Side-chain recognition in a minibinder for GldD

The target was the gliding motility lipoprotein GldD from Bacteroidota.

Target sequence: MRLLLLFTVIITVASCAEPTYTPKPPTYLRLELPEPNYVEYADSCPYTFEISNLYTVENAPDQTDGTCHKRINLGPLNGMAYIRYWDMTQPLSYYVNSANDEIDRHKLKANNIVDERIIRPEDRVFGSFFELQGDVATPFQFYLTDSTSRFLYCEVLFNSTPNYDSLRPSLNYVKRDLEKFMTTLKWE

Starting minibinder: SEEDEEEREELREVLEKLREMTEKYEDSGGKVEIDKKKFLKLLKKLMKYLKKHDKKEYEFVKALYKEVDSDDITQRTLDLIVSVLIGLIEMLL

This is the structural model for those sequences.
Amino acid sequence: MRLLLLFTVIITVASCAEPTYTPKPPTYLRLELPEPNYVEYADSCPYTFEISNLYTVENAPDQTDGTCHKRINLGPLNGMAYIRYWDMTQPLSYYVNSANDEIDRHKLKANNIVDERIIRPEDRVFGSFFELQGDVATPFQFYLTDSTSRFLYCEVLFNSTPNYDSLRPSLNYVKRDLEKFMTTLKWE
Amino acid sequence: SEEDEEEREELREVLEKLREMTEKYEDSGGKVEIDKKKFLKLLKKLMKYLKKHDKKEYEFVKALYKEVDSDDITQRTLDLIVSVLIGLIEMLL
Repeated sequence: MRLLLLFTVIITVASCAEPTYTPKPPTYLRLELPEPNYVEYADSCPYTFEISNLYTVENAPDQTDGTCHKRINLGPLNGMAYIRYWDMTQPLSYYVNSANDEIDRHKLKANNIVDERIIRPEDRVFGSFFELQGDVATPFQFYLTDSTSRFLYCEVLFNSTPNYDSLRPSLNYVKRDLEKFMTTLKWE
Repeated sequence: SEEDEEEREELREVLEKLREMTEKYEDSGGKVEIDKKKFLKLLKKLMKYLKKHDKKEYEFVKALYKEVDSDDITQRTLDLIVSVLIGLIEMLL
């Protein structure tokens, strides 16, 4: 009896972190996508982060106001994350309002909105993440700031015509990768 | 020392009052308003301690103080600052 209980506890602790199998039809596409391998990206810009090794950071050569804007090609996920970065020269409210105004333009088409606050006091990373569900052009937006000196805004577009049902497994996969970006971003 | 312990106890009192105000605001979705005058007074007490003990945190809280003190602060920005302060208070306690 005690040995069986100990054996059961060990098994359930070891396997309870993940599903025992993934027979769910909605997750079939998820079974075909590999576990992400996250790598650090760093350059001369005053922030670093981790992204999937499937992704490629591209320069934004047409910038007139700075060199720390980026595009992240999502590779096989067929999308792009557009990053705009500012050294703050205005109050925090200016950037927060501007980011929310951008997000508000996209919200009008959404059927459902999921939002989440990012609070990482040790690294001074604060912000909000938005998932817009439905027939929308930009299903993900977020901003990150240290509240005093630096502001980063990101939105994600996919290359294909919006079709939420056919894109859902890819959206969930990208969402996890964006969460890794937001939890690993550090200011220099 | 006795002075350091007294200062830490005063800090704890300030942080607990700040936590109460910020959590009530956040939990109510902004329906329970922040008494701005009392809030800024508590932030100044925190700044006084931080100026002496942690200049980096002092400058950070000072910047937040200026945003809260602004007549033009929006609810969107106050919501973010409240969440930031809740996280900072947890780290300092």

The structures and binding effects described here, however plausible, were computed rather than measured.

Round 1 introduced F60L/L80H/V84E into the starting binder and left predicted affinity about the same. H80 gave up contact with target R117 to lie against F126 and Y143, hydrogen bonding to Y143 and S147. Binder E84 also bonded to target S147, but the smaller L60 lost target F126 and T148. New polar bonds may have offset lost packing, and the starting design was retained.

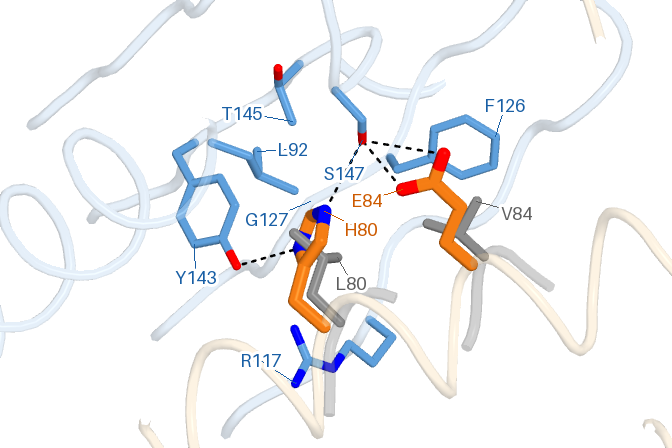
L80H/V84E near target F126, Y143 and S147, with old side chains gray, new ones orange and target residues blue. In every panel, a dashed line is a polar contact in that particular model; the text counts only contacts that most of the models share.

In round 2, L64F decreased predicted affinity sharply. The leucine, on binder helix 3, had only grazed target S147, whereas phenylalanine rested against it. Meanwhile binder A63, E67 and R76 lost contacts with target T148, P91 and D101, respectively, suggesting that the bulky ring disturbed the surrounding fit.

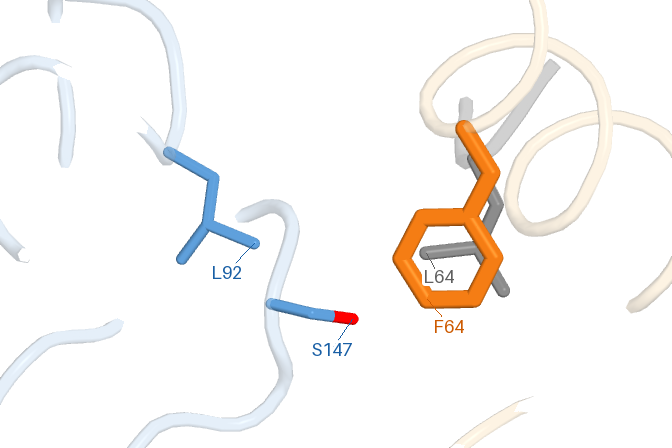
L64F beside target L92 and S147.

Round 3 tried R76Q/V84R/L88W on helix 4, and predicted affinity fell steeply. Neutral Q76 could not keep the arginine's salt bridges to target D101 and D104. R84 bonded to the backbone of target D146 but brought a positive charge close to target R124, and W88 found no lasting partner. Lost attraction and added repulsion were both plausible causes.

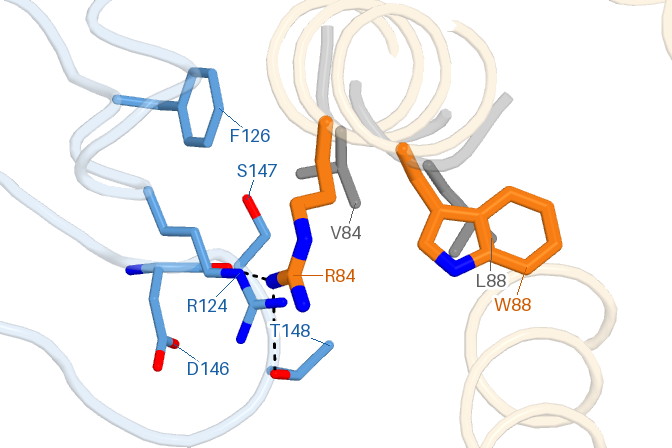
V84R/L88W near target R124, F126 and D146, with the old binder laid onto the new pose.

With E67T/T74Y/T77M, round 4 produced a large decrease in predicted affinity. The original residues had hydrogen bonded to the target: E67 to S93 and the L92 backbone, T74 to N97, and T77 to S93. The variant could not be placed reliably on the target, so disruption of this polar cluster was only a possible explanation.

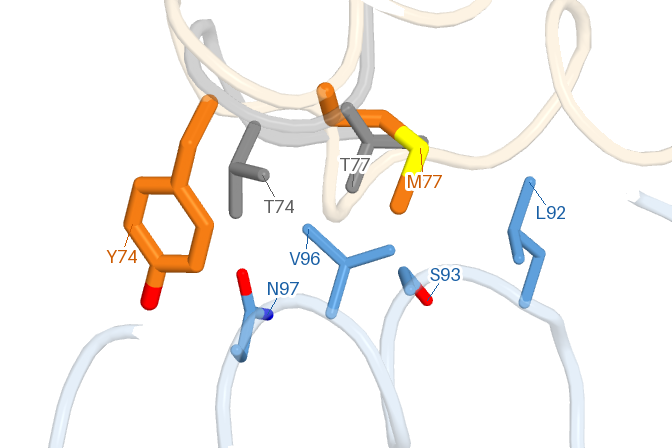
T74Y/T77M near target L92, S93, V96 and N97.

Round 5 tested F60H alone, with little change in predicted affinity. On helix 3, phenylalanine had lain against target R124, F126 and T148. Histidine kept the T148 contact and hydrogen bonded to target R124 and S147, so a polar ring appeared acceptable here. Elsewhere binder R76 lost both salt bridges, while binder E26 gained one with target R117. The mutation was not kept.

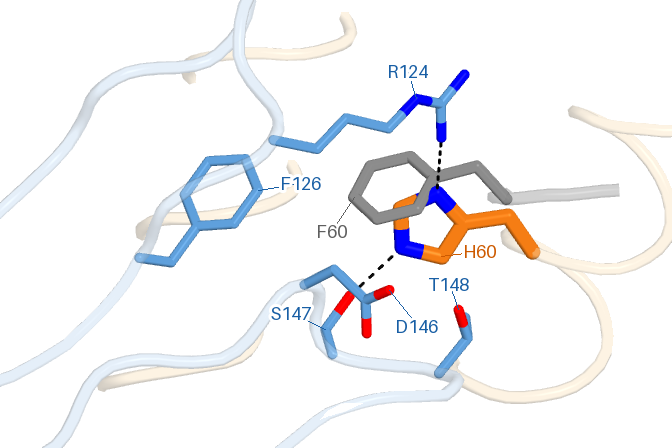
F60H among target R124, F126, S147 and T148.

In round 6, K56Y/E67K/R76E lowered predicted affinity greatly. No dependable binding arrangement emerged, leaving the new contacts unknown. K56 had rested on target R124, E67 had accepted a hydrogen bond from the target's L92 backbone, and R76 had paired with target D101 and D104. The two charge reversals probably suited those partners poorly.

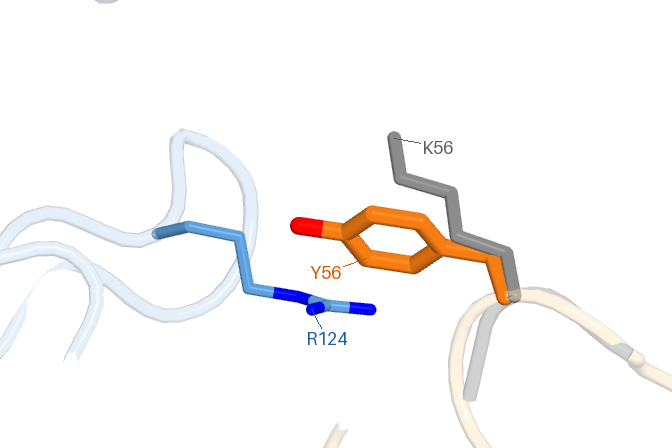
K56Y beside target R124, with the variant laid onto the earlier design's pose.

Round 7 made the single mutation E57S on helix 3, and predicted affinity decreased. Glutamate had formed a salt bridge with target R124, which the short, neutral serine scarcely reached. Loss of that ion pair was the likely cause, and the starting binder remained the best design so far.

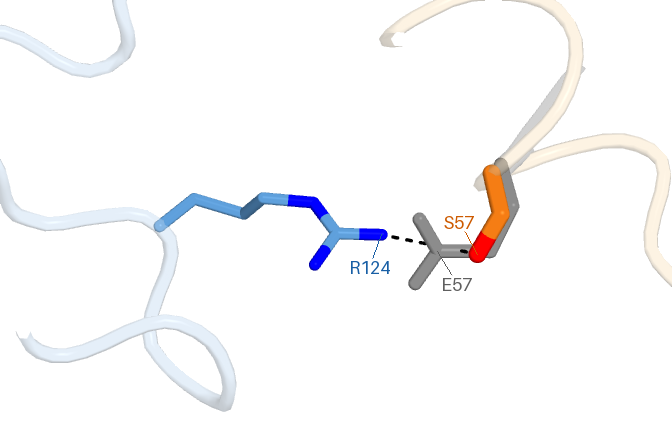
E57S beside target R124.

In round 8, L80F increased predicted affinity. From helix 4, leucine had leaned on target R117. Phenylalanine kept that contact and also reached target L92, V96, F126, G127, Y143 and T145. Its broad ring apparently filled a largely hydrophobic pocket between the target's helix and strands. This variant became the best design so far.

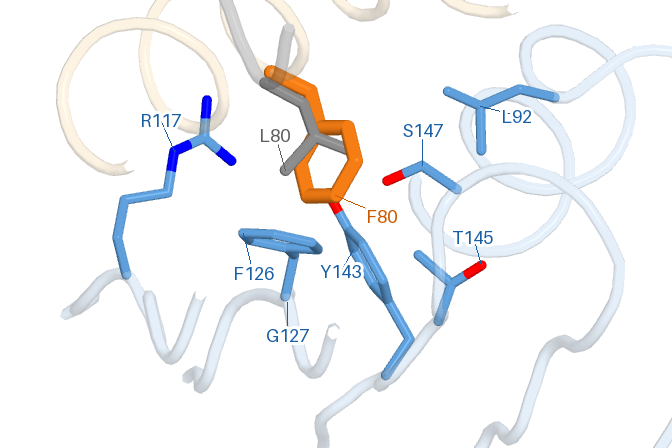
L80F among target L92, R117, F126, Y143 and T145.

Round 9 added E23D/V68A/T74K, and predicted affinity rose. Binder positions 23 and 68 made no persistent target contact before or after. In the loop, K74 lay against target N97 where threonine had hydrogen bonded to it. Binder D79 exchanged a backbone hydrogen bond to target R117 for a salt bridge, and binder R76 gained a hydrogen bond to target N100 while losing D101. These contacts did not single out a responsible mutation. All three were carried forward with F80 in the best design so far.

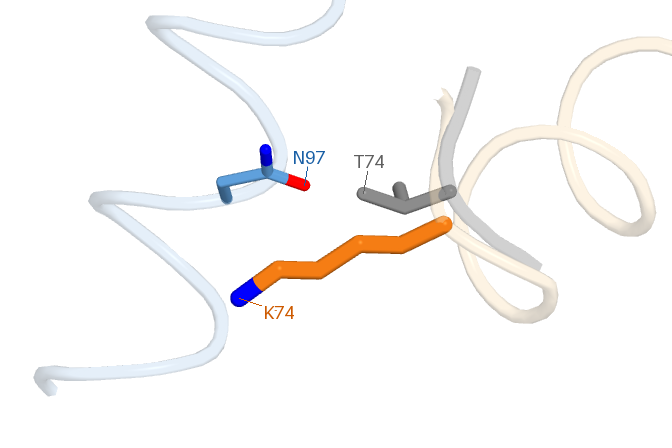
T74K beside target N97.

For F60L/K74A/F80Y in round 10, predicted affinity dropped steeply. L60 kept only F126 among its target partners, and A74 hardly reached target N97. Y80 hydrogen bonded to target S147 but lost V96, R117 and G127, as though its hydroxyl had redirected the ring. The salt bridge from binder E57 to target R124 also disappeared, and the decrease could not be assigned to tyrosine alone.

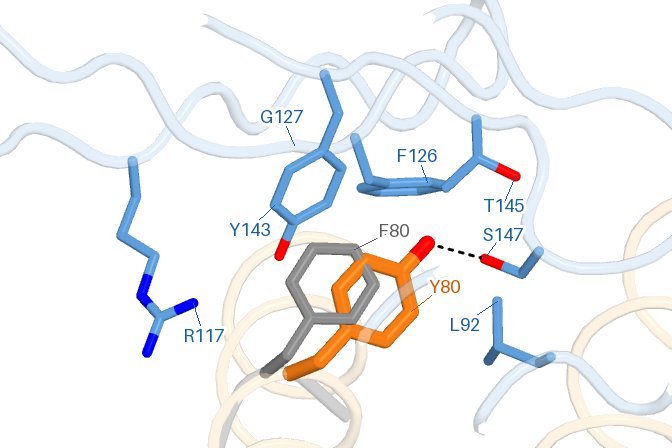
F80Y among target L92, F126, Y143 and S147.

Round 11 tested F80T by itself and gave a large decrease in predicted affinity. Threonine hydrogen bonded to target Y143 but surrendered the ring's extensive packing. Binder T22 and D23 picked up polar contacts with target R117, while binder R76 lost its bonds to target N100 and D104. The new polar contacts seemed a poor substitute for a filled pocket.

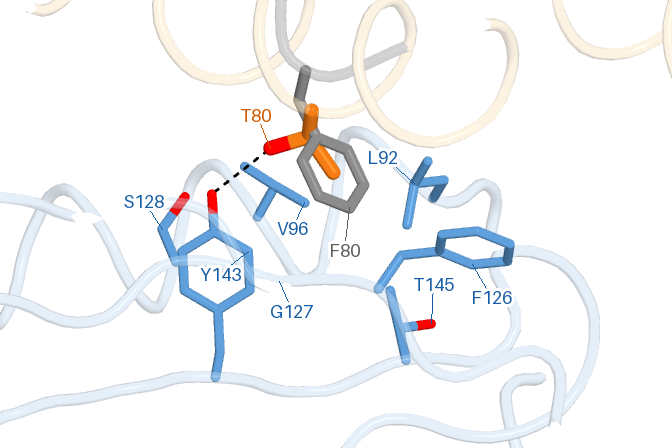
F80T among target L92, V96, F126 and Y143.

Round 12 combined F60Y/E67R/G87S, which decreased predicted affinity. Y60 bonded to the backbone of target S147 but left R124 and F126, and R67 lost the hydrogen bond to the target's L92 backbone. Although S87 met target F126, binder E57 lost its salt bridge and binder M91 parted from target P121 and E122. Any of these losses could have contributed.

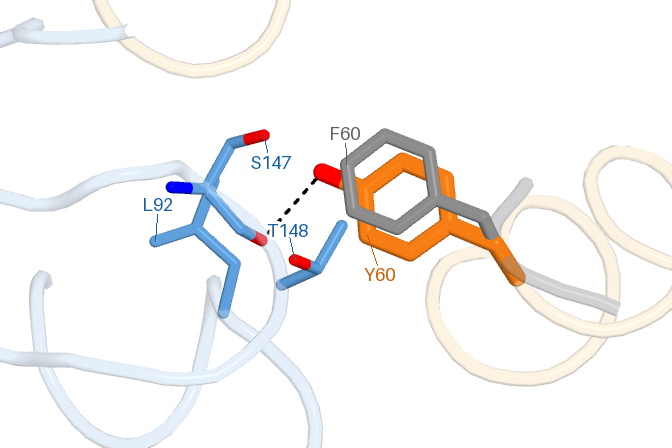
F60Y near target L92, S147 and T148, with the old binder laid onto the new pose.

In round 13, E67R alone reduced predicted affinity. The helix 3 glutamate had sat against target P91 and L92, accepting a hydrogen bond from the L92 backbone. Arginine, whose side chain donates hydrogen bonds, turned instead to the backbone of target T148. The original site therefore seemed to favor an acceptor.

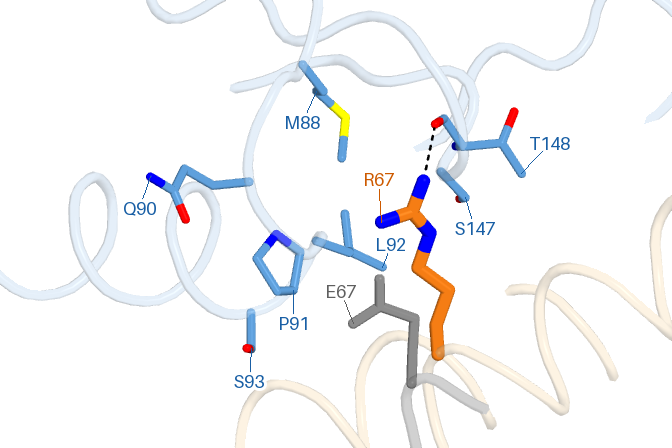
E67R near target P91, L92, S93 and T148.

Round 14 brought E67D/R76Q/S83M and a decrease in predicted affinity. The shorter D67 kept its charge but bonded to target S93 instead of L92. Q76 still touched target N100 but lost both the hydrogen bond there and the salt bridge to D104. M83 stayed against target R117 without serine's hydrogen bond. Preserving proximity was apparently not enough when these specific bonds were lost.

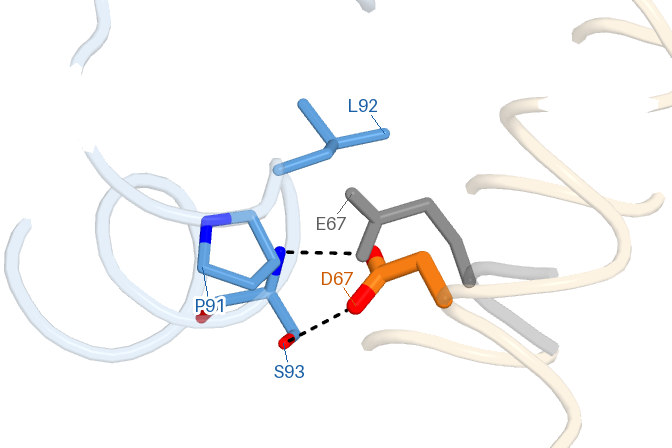
E67D beside target P91, L92 and S93.

After E67D/V84I/G87L in round 15, predicted affinity was lower. D67 bonded to target S93 and the Y94 backbone, I84 added contact with target L92, and L87 reached target I119 and F126. However, the binder shifted, separating its E57 from target R124 and its F60 from target R124 and F126. Extra bulk on helix 4 may have displaced helix 3.

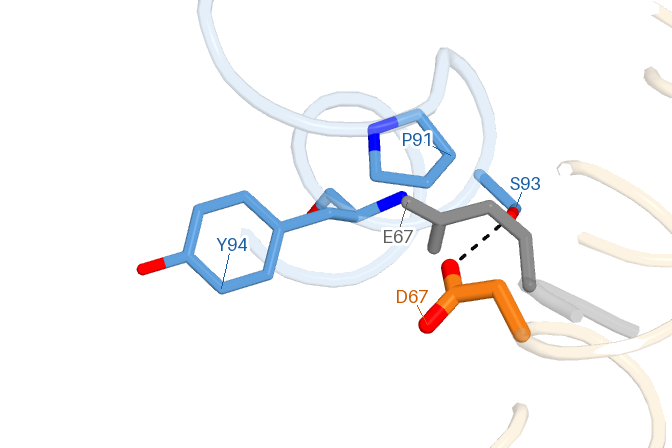
E67D near target P91, S93 and Y94, with the old binder laid onto the new pose.

Round 16 introduced E57V/L64A/S83N, and predicted affinity declined. V57 lost the salt bridge to target R124, echoing round 7, and A64 made no stable target contact. N83 only brushed target R117, where serine had hydrogen bonded. Binder F60 also withdrew from target R124 and F126, so several losses probably combined.

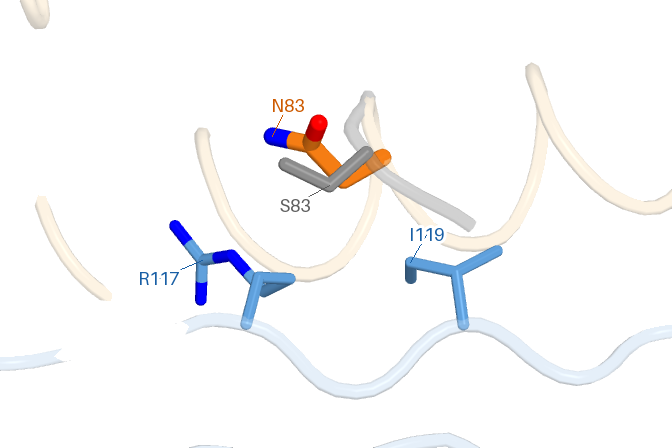
S83N beside target R117 and I119.

The best design overall came from round 9 and carried E23D/V68A/T74K/L80F. Its predicted affinity was far above that of the starting binder, and its interface was modelled with confidence.

Final sequence: SEEDEEEREELREVLEKLREMTDKYEDSGGKVEIDKKKFLKLLKKLMKYLKKHDKKEYEFVKALYKEADSDDIKQRTLDFIVSVLIGLIEMLL

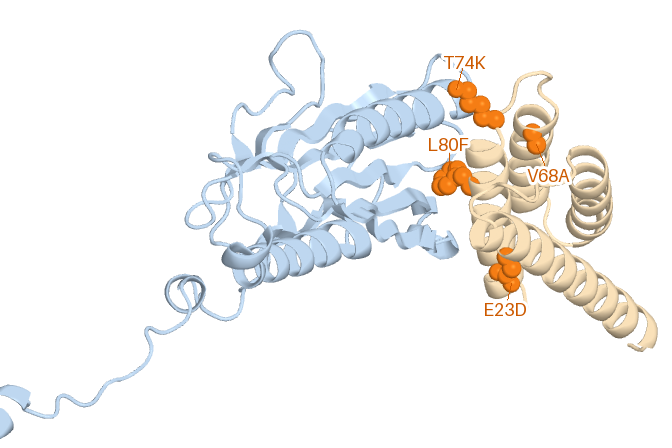
The final complex, with the target pale blue, the binder pale orange and side chains that differ from the start as orange spheres.

The predictions most clearly favored phenylalanine at binder position 80, filling the pocket lined by target L92, V96, F126 and Y143. Around it they favored glutamate at 57 to pair with target R124, and glutamate at 67 to accept a hydrogen bond from the target's L92 backbone. Binder position 60 accommodated either phenylalanine or histidine. On the weaker evidence of combined mutations, they favored arginine at 76 for target N100 and D104, serine at 83 for target R117, and lysine at 74 beside target N97.

On the binder, the predictions disfavored a small polar residue at 80, a bulky ring at 64, loss of the acid at 57 and a positive charge at 67. Arginine at 84 and enlargement of G87 were also suspect, though tested only in combination. Overall, the favored binder filled the hydrophobic pocket while preserving the polar bonds around its rim.